The site on 5-hydroxyisourate hydrolase poses a mixed chemical problem. Its strands and loops display amides and carboxylates beside an exposed isoleucine and a phenylalanine, so a binder has to cover the nonpolar side chains while giving their polar neighbours partners in place of water. The binder here is an antibody Fv. Every structure below is a model, and every verdict on binding comes from a computed assessment of the interface, not from an experiment.

Target sequence: MISTHILDTNLGKPAAQVEVKLFHAATHELIATAITNQDGRVSDFGIKNLGKGAYQLEFEVAPYFSSQQIKTFFPRVCIQFFIEDTNQHYHIPLLISPFAYSTYRGS

Starting Fv: VH: QVQLQQWGAGLLKPSETLSLTCAVYGGSFSDGDWSWIRQPPGKGLEWIGEITGSGSTAYNPSLKSRVTMSVDTSKNQFSLKVSSVTAADTAVYFCARVPSTGHAMDVWGKGTTVTVSS VL: QSVLTQPPSASGTPGQRVSISCSGSSSVGDIRFVWWYQQLPGTAPKLLIFINDKRPSGVPDRFSGSKSGTSASLAISGLRSEDEADYYCAALLPLAPQWVFGTGTKVTVL

The two are predicted to dock like this:
Amino acid sequence: MISTHILDTNLGKPAAQVEVKLFHAATHELIATAITNQDGRVSDFGIKNLGKGAYQLEFEVAPYFSSQQIKTFFPRVCIQFFIEDTNQHYHIPLLISPFAYSTYRGS
Amino acid sequence: QVQLQQWGAGLLKPSETLSLTCAVYGGSFSDGDWSWIRQPPGKGLEWIGEITGSGSTAYNPSLKSRVTMSVDTSKNQFSLKVSSVTAADTAVYFCARVPSTGHAMDVWGKGTTVTVSS
Amino acid sequence: QSVLTQPPSASGTPGQRVSISCSGSSSVGDIRFVWWYQQLPGTAPKLLIFINDKRPSGVPDRFSGSKSGTSASLAISGLRSEDEADYYCAALLPLAPQWVFGTGTKVTVL
Repeated sequence: MISTHILDTNLGKPAAQVEVKLFHAATHELIATAITNQDGRVSDFGIKNLGKGAYQLEFEVAPYFSSQQIKTFFPRVCIQFFIEDTNQHYHIPLLISPFAYSTYRGS
Repeated sequence: QVQLQQWGAGLLKPSETLSLTCAVYGGSFSDGDWSWIRQPPGKGLEWIGEITGSGSTAYNPSLKSRVTMSVDTSKNQFSLKVSSVTAADTAVYFCARVPSTGHAMDVWGKGTTVTVSS
Repeated sequence: QSVLTQPPSASGTPGQRVSISCSGSSSVGDIRFVWWYQQLPGTAPKLLIFINDKRPSGVPDRFSGSKSGTSASLAISGLRSEDEADYYCAALLPLAPQWVFGTGTKVTVL
């Protein structure tokens, strides 16, 4: 299971209505798409079975900032990660501001 | 497969409080966000509010002063209260699930007809 | 107030293509995502299209959605008598956690 949480560090609040896409990293095949809720969360991508391998989350952050009349350096943020144990939960948060971001494996 | 069953009082007098409950079957309450929508007779859909899996609420600004939503996670249920009702609150009320995938109202209850006498 | 405008009605004969527009007023702002719902008489709405152009499992591919700028469209190709229903677009306001529904379109199959 994959989840994310986006925090807007420029405003100090969750980033809602951000489109997040999940891909196979090697093929760039789209697996799923989701939109963050009012808490800035995607709790799952509706995927029943993911194999081991490399995956990529793409966060469409530019439309999020442009809807607020804020210019950003990033058209989108791409985060690749490995799934080694298919029975674990993988939480990948994004901390975003117009000119910086960070991510980590959450718990 | 997720299913929603809703109930509540269908006939109210002006100034009373509307109270509706929606039960979630075939899924976890924590895996979605939950909404109430209403439809006055012969009219379109109006969103009332939403409660997230983490307990945050958002309400239609035109109704916010009169609306409260709550959850009972032990029963897999969420509820709507609308205070100080008038004839304008006469409608069919629907509950709906909003999954993270697509952030869409993808499962709807069958509706509860609420009539406020004049 | 924030409004998504749809034509009040649309009609076609079996086999034809019918299109329904959905447009926001300037007060709605920059809508990024549009959803479409079908409501058969006497029933709850059913999701047809999500995130502009995607179909849930079980929705026939003769239903298609598109979005360009602040306008969106639902198309029904190969119109059938069972498609006679009300159709609503919906969107999230860009700066508030608020859903808005379109004014609704009654589709009649002639």

Numbering runs sequentially along each chain and follows no antibody scheme. Binder residues are marked heavy-chain or light-chain. Each mutant is built on and compared with the reference, the best design so far.

In the starting model, target I35 is surrounded by heavy-chain H103 and light-chain F33, W35 and I51. The nearby stretch of target N37, Q38 and D39 meets heavy-chain D33, T52, S54 and S56. Heavy-chain T101 rests on target F45, and CDR-L1 and CDR-L3 reach target Q17.

T to Y at heavy-chain position 52, together with S to P at heavy-chain position 100, ranks lower than the starting reference. The threonine lies against target Q38 and D39 and hydrogen-bonds to D39, while the serine only grazes the target. The mutant cannot be placed reliably, so its contacts are unknown. Either the bulky ring or a proline-stiffened CDR-H3 could be responsible.

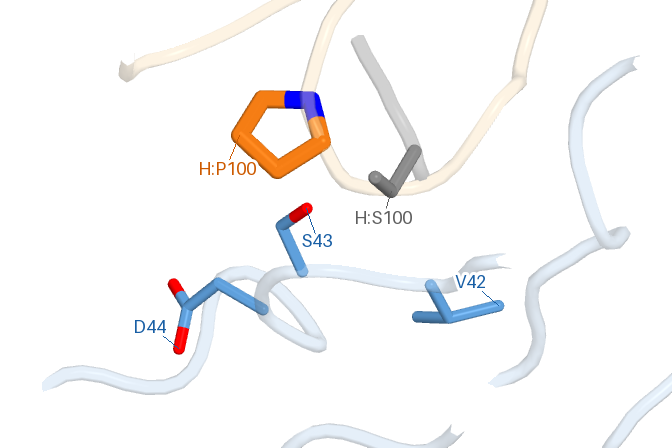
S to P at heavy-chain position 100 near target V42, S43 and D44, with the old side chain in gray, the new one in orange and target residues in blue. Only one of the repeated predictions is pictured each time, with dashes for its possible hydrogen bonds; some don't hold up in repeat predictions, and the text doesn't count them.

D to Y at heavy-chain position 33 scores far below the reference. The aspartate sits against target N37 and hydrogen-bonds to it, a natural pairing of a carboxylate with an amide. No dependable binding geometry emerges for the tyrosine, whose ring probably cannot reproduce such a short polar contact.

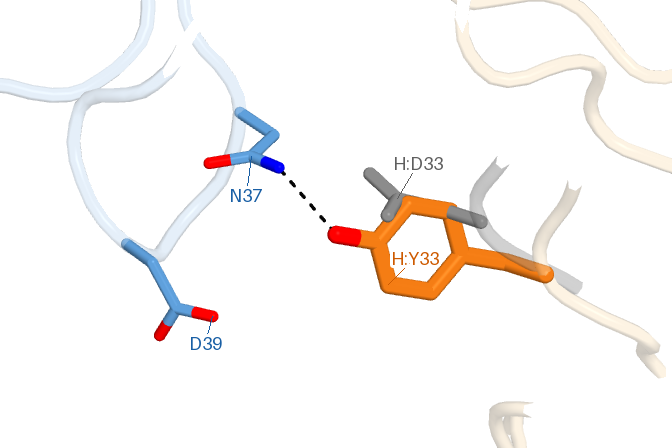
D to Y at heavy-chain position 33, beside target N37 and D39.

With T to R at heavy-chain position 52, the design ranks far worse. Arginine might seem a good partner for acidic target D39, but threonine already hydrogen-bonds to that residue from close range. The mutant's placement is uncertain, though the result suggests that a compact fit matters more here than opposite charge.

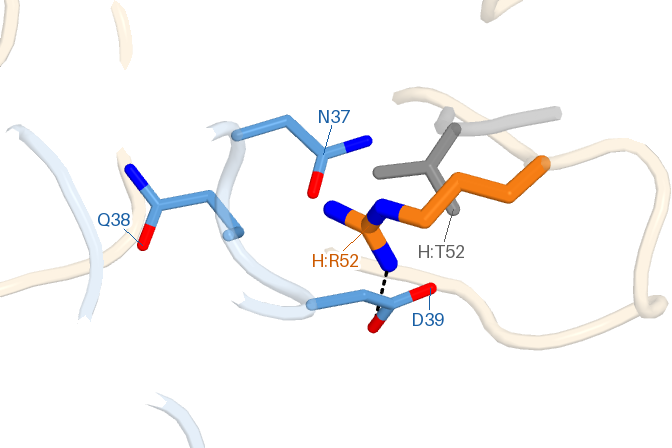
T to R at heavy-chain position 52, with target N37, Q38 and D39.

Combining S to L at heavy-chain position 100 with T to R at heavy-chain position 101 puts the mutant far below the reference. The serine skims target I35, V42, S43 and D44, and the threonine leans on target F45. Larger neighbouring side chains may crowd this part of CDR-H3, but there is no trustworthy model in which to check.

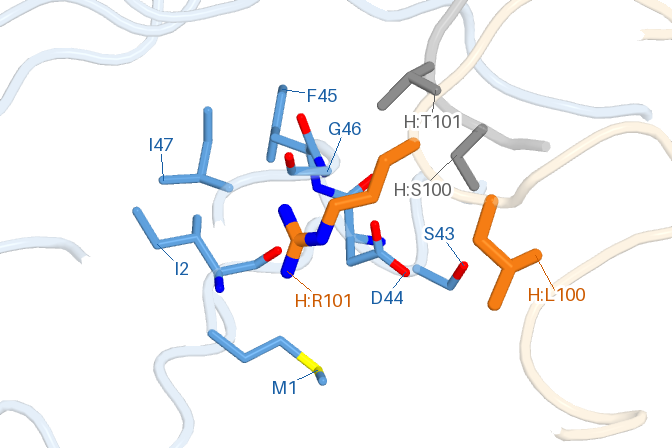
S to L at heavy-chain position 100 and T to R at 101, overlaid on the reference pose near target S43, D44, F45 and G46.

D to H at heavy-chain position 33 plus T to Y at heavy-chain position 52 ranks far lower. The original residues hydrogen-bond to target N37 and D39, respectively, and both give way to rings. The new contacts are unresolved, but the outcome agrees with the earlier mutants at these positions.

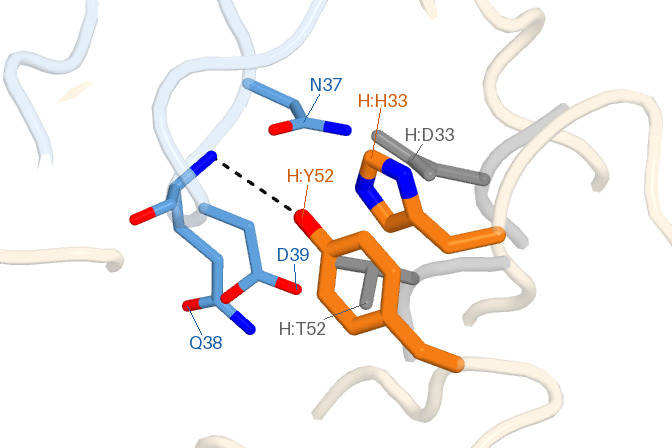
T to Y at heavy-chain position 52 and D to H at 33, facing target N37, Q38 and D39.

T to A at heavy-chain position 57 scores below the reference. The threonine only brushes target Q38, and the alanine mutant has no reliable placement, so the contacts do not explain the drop. The branched side chain may help CDR-H2 hold its shape.

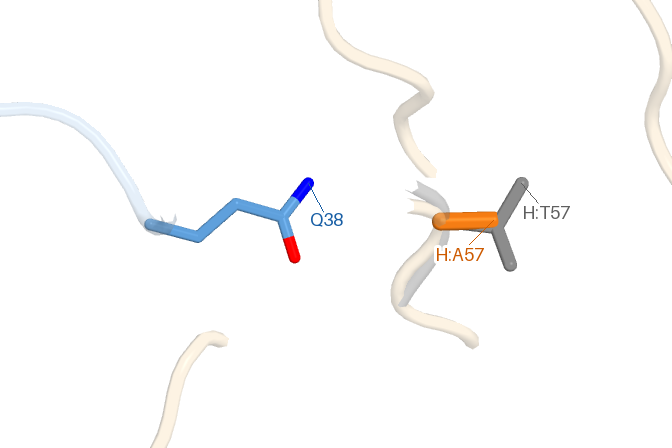
T to A at heavy-chain position 57, near target Q38.

A mutant carrying A to L at heavy-chain position 58 and R to D at light-chain position 32 ranks far worse. In the reference, the alanine just reaches target Q38 and the arginine hydrogen-bonds to the backbone of target Q17. Aspartate cannot donate that bond and might be repelled by target E19, while leucine might crowd Q38. Neither mutation is isolated, and the modelled complex is too uncertain to decide between them.

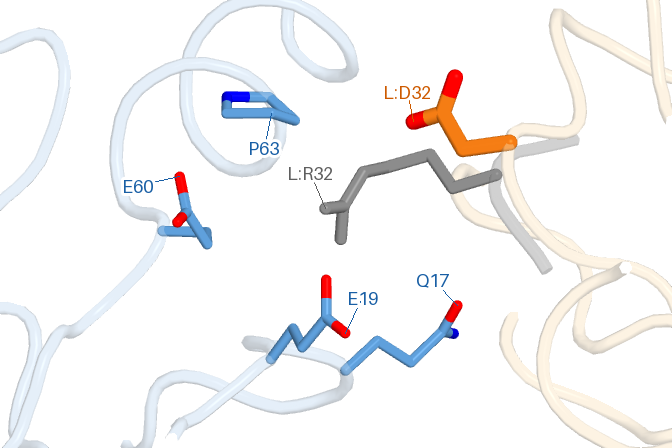
R to D at light-chain position 32, overlaid on the reference pose with target Q17, E19, E60 and P63.

Changing S to Q at heavy-chain position 56 gives a far lower ranking. The serine nestles against target Q38 and hydrogen-bonds to target D39. Glutamine is polar too, but its amide probably extends too far for the same arrangement, and the mutant finds no convincing fit.

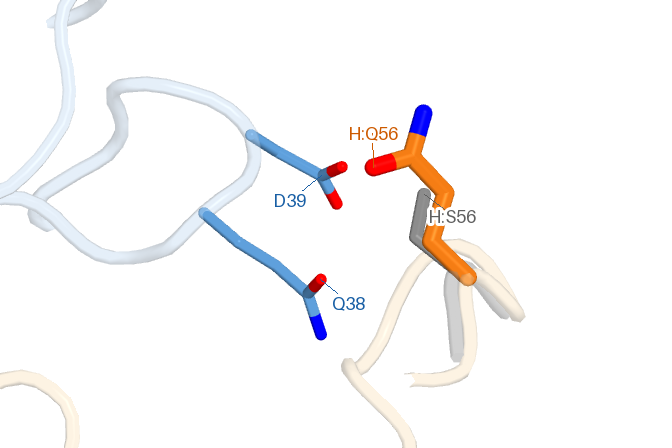
S to Q at heavy-chain position 56, next to target Q38 and D39.

H to F at heavy-chain position 103 scores far below the reference. The histidine lies on target I35, which would seem to suit a more hydrophobic ring, yet the phenylalanine mutant cannot be positioned with confidence. Backbone groups and target N37 border the isoleucine, so this spot may need a side chain with some polarity.

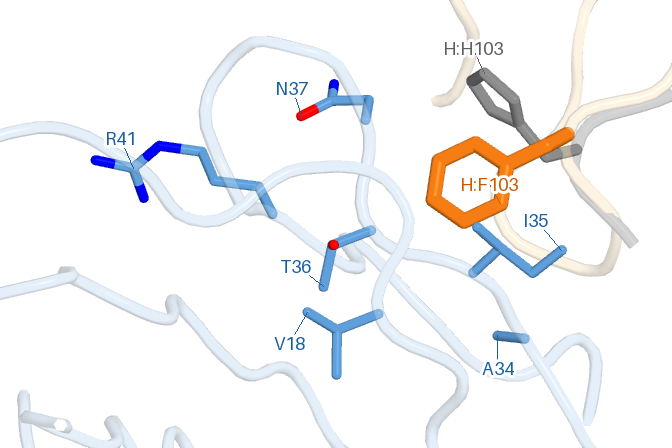
H to F at heavy-chain position 103, overlaid on the reference pose near target A34, I35, T36 and N37.

A to S at heavy-chain position 58, paired with P to A at heavy-chain position 99, ranks higher. The new hydroxyl turns a glancing contact with target Q38 into a hydrogen bond. Position 99 has no persistent target contact in either form, but further along CDR-H3, heavy-chain S100 now presses on target D44 and heavy-chain G102 bonds backbone to backbone with target T33. Removing the proline may let the loop settle, although the two effects cannot be separated. Both mutations enter the reference.

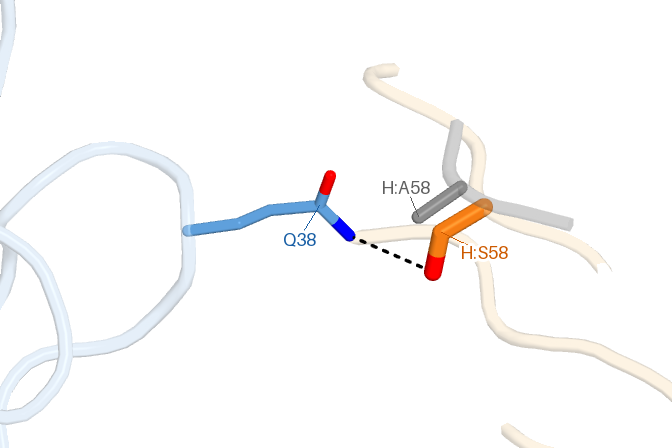
A to S at heavy-chain position 58, with target Q38.

On this background, S to L at heavy-chain position 100 ranks far worse. The serine now hydrogen-bonds to target S43 and lies against target D44. Leucine has no hydroxyl and brings nonpolar bulk to a polar loop, a likely reason for the drop, though its own contacts cannot be established.

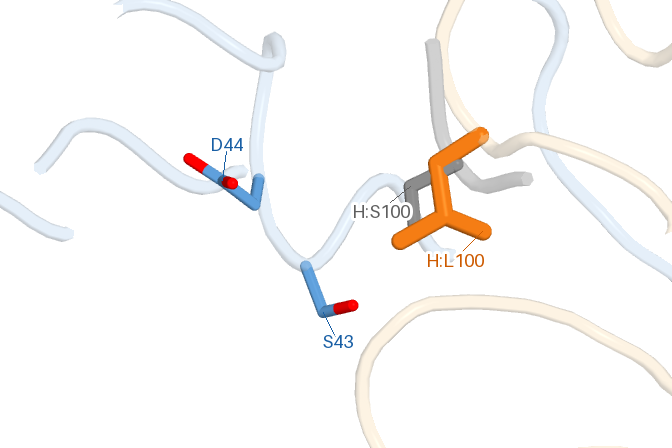
S to L at heavy-chain position 100, beside target S43 and D44.

Together, L to K at light-chain position 92 and P to M at light-chain position 94 score below the reference. Lysine keeps the leucine's contact with target Q17, and methionine touches Q17 more fully than proline does. However, the backbone of light-chain A96 loses its hydrogen bond to that glutamine. The shape of CDR-L3 may count for more than the added packing.

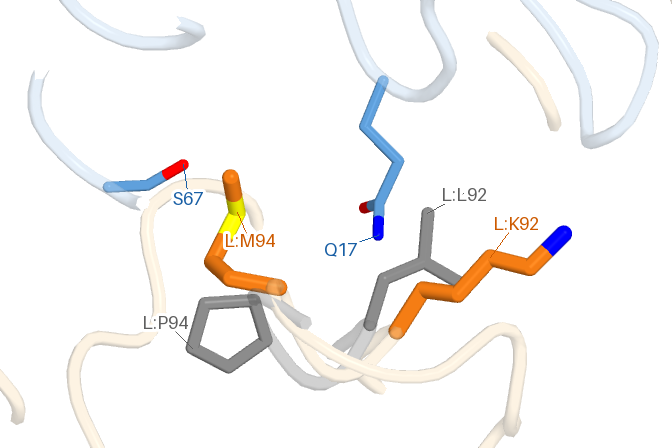
P to M at light-chain position 94 and L to K at 92, with target Q17 and S67.

G to V at heavy-chain position 102 with P to W at light-chain position 97 ranks lower. Where the proline meets only target Q38, the tryptophan spreads across target A16, Q17, N37 and Q38. But the valine loses the glycine's backbone bond to target T33, heavy-chain D33 no longer packs against target N37, and heavy-chain T52 lets go of target D39. Broader coverage apparently fails to make up for the disturbed polar contacts.

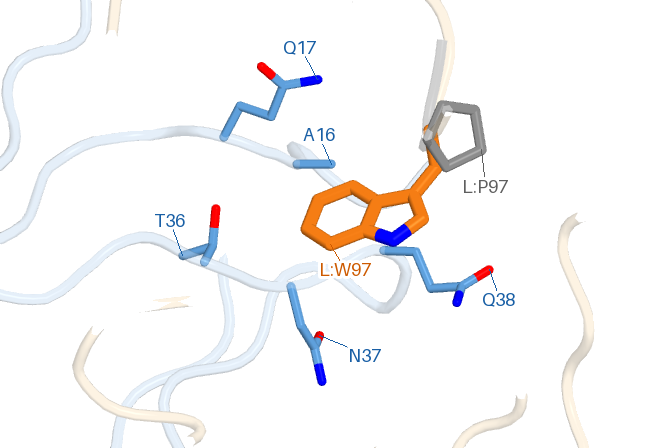
P to W at light-chain position 97, among target A16, Q17, T36, N37 and Q38.

With S to K at heavy-chain position 30 and T to S at heavy-chain position 101, the design scores above the reference. Position 30, previously at the edge of contact, now hydrogen-bonds to target S43 through its backbone. Heavy-chain S101 stays on target F45 and adds a backbone-to-backbone bond with target D44, whose backbone also gains a bond from heavy-chain S100. Dropping the threonine's methyl may allow a closer approach, but either mutation could account for the gain. Both are carried forward.

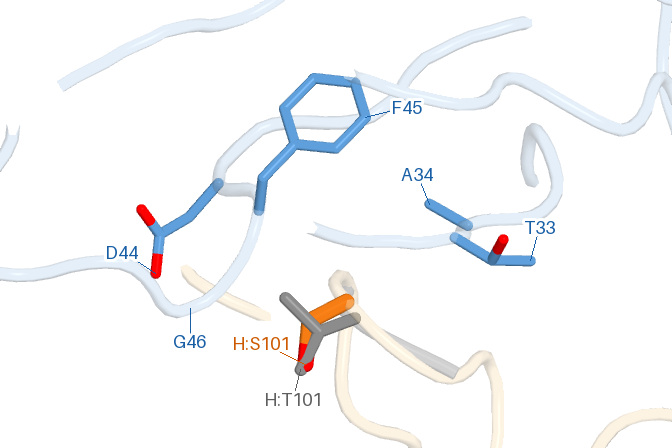
T to S at heavy-chain position 101, with target T33, A34, D44, F45 and G46.

S to Y at heavy-chain position 101, alongside F to H at light-chain position 33, ranks worse. The histidine keeps the phenylalanine's contacts with target E19 and I35 and adds a hydrogen bond to E19. The tyrosine covers target F45 and G46 but gives up the backbone bond to target D44. That loss, or a less hydrophobic ring on I35, may outweigh the additions.

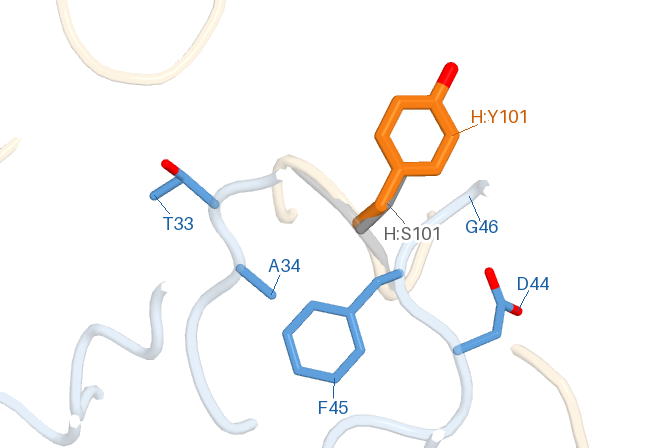
S to Y at heavy-chain position 101, near target T33, A34, D44, F45 and G46.

S to T at heavy-chain position 100 leaves the mutant below the reference. The serine hydrogen-bonds to the side chain of target S43 and to the backbones of target S43 and D44. Threonine retains the D44 bond but loses those to S43, while heavy-chain S101 gains one to the backbone of target F45. Even an extra methyl seems enough to shift the hydroxyl away from its partner.

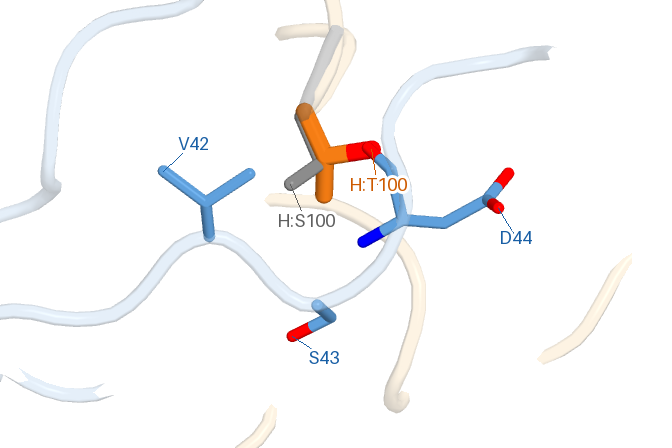
S to T at heavy-chain position 100, with target V42, S43 and D44.

H to R at heavy-chain position 103 ranks better and joins the reference. The histidine at this stage touches target I35 and N37 and hydrogen-bonds to the I35 backbone, whereas arginine keeps the packing without the bond. Nearby, heavy-chain S100 gains contact with target V42 and loses its bond to the D44 backbone, and heavy-chain S101 bonds to the backbone of target F45. A flexible aliphatic stem with a charged tip plausibly suits this border between nonpolar and polar surface, though the contacts alone do not settle the reason.

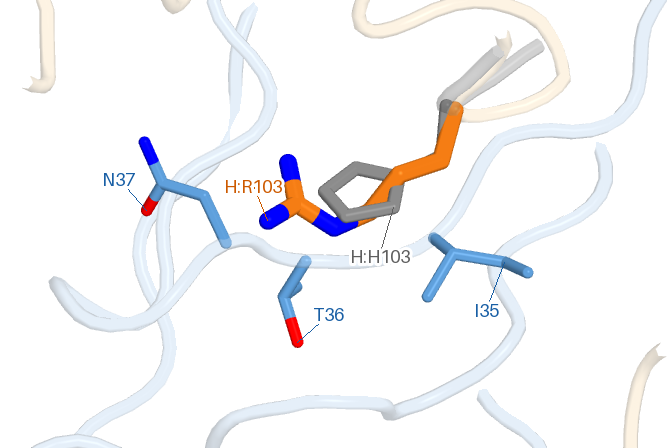
H to R at heavy-chain position 103, beside target I35, T36 and N37.

R to S at heavy-chain position 103 combined with L to F at light-chain position 93 scores below the reference. The serine touches target I35 and bonds to its backbone but no longer reaches target N37. The phenylalanine hardly meets target Q17, to which the leucine's backbone is hydrogen-bonded, and heavy-chain S58 loses its bond to target Q38. With losses on both chains, the cause could lie in either.

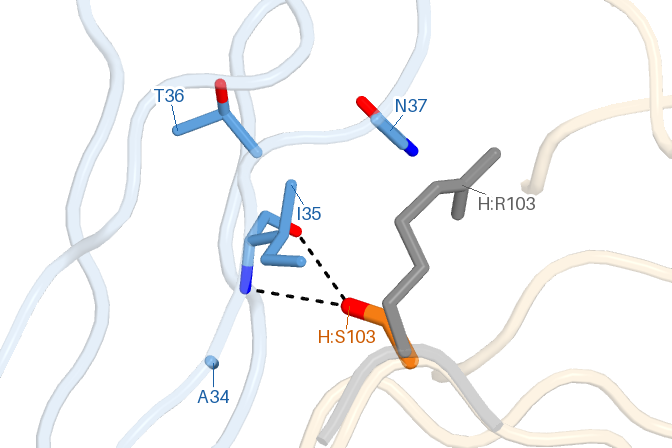
R to S at heavy-chain position 103, with target A34, I35, T36 and N37.

The best design overall carries five heavy-chain mutations: S to K at position 30, A to S at position 58, P to A at position 99, T to S at position 101 and H to R at position 103. Its light chain is unchanged. It ranks far higher than the start, and its interface is predicted with confidence.

Final Fv: VH: QVQLQQWGAGLLKPSETLSLTCAVYGGSFKDGDWSWIRQPPGKGLEWIGEITGSGSTSYNPSLKSRVTMSVDTSKNQFSLKVSSVTAADTAVYFCARVASSGRAMDVWGKGTTVTVSS VL: QSVLTQPPSASGTPGQRVSISCSGSSSVGDIRFVWWYQQLPGTAPKLLIFINDKRPSGVPDRFSGSKSGTSASLAISGLRSEDEADYYCAALLPLAPQWVFGTGTKVTVL

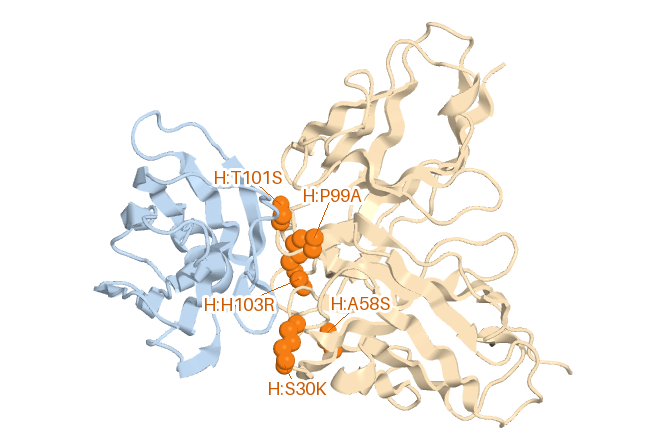
The whole final complex, with the target in pale blue, the binder in pale orange and the side chains that differ from the start as orange spheres.

Against this target, the predictions favor short polar side chains along the target's loops and a hydrophobic cover for its exposed isoleucine. Target N37, Q38 and D39 are best served by heavy-chain D33, T52, S56 and S58, each hydrogen-bonding at close range. In CDR-H3, heavy-chain S100, S101 and G102 are small enough to lie along the target backbone at S43, F45 and T33, with the clearest evidence for serine at position 100. Heavy-chain K30, S58, A99 and S101 arrive in pairs, so their individual worth is unknown.

Around target I35, the favored arrangement is light-chain F33, W35 and I51 with a long, polar-tipped residue at heavy-chain position 103, where arginine ranks above histidine. Target Q17 is held by the side chain of light-chain R32 and the backbones of light-chain L93 and A96, which argues for keeping a hydrogen-bond donor in CDR-L1 and preserving the shape of CDR-L3.

The predictions disfavor longer or bulkier residues at heavy-chain positions 33, 52, 56 and 100, alanine at heavy-chain position 57, and a purely nonpolar ring at heavy-chain position 103. They also disfavor mutants that enlarge side chains and cover more surface at the expense of existing backbone hydrogen bonds.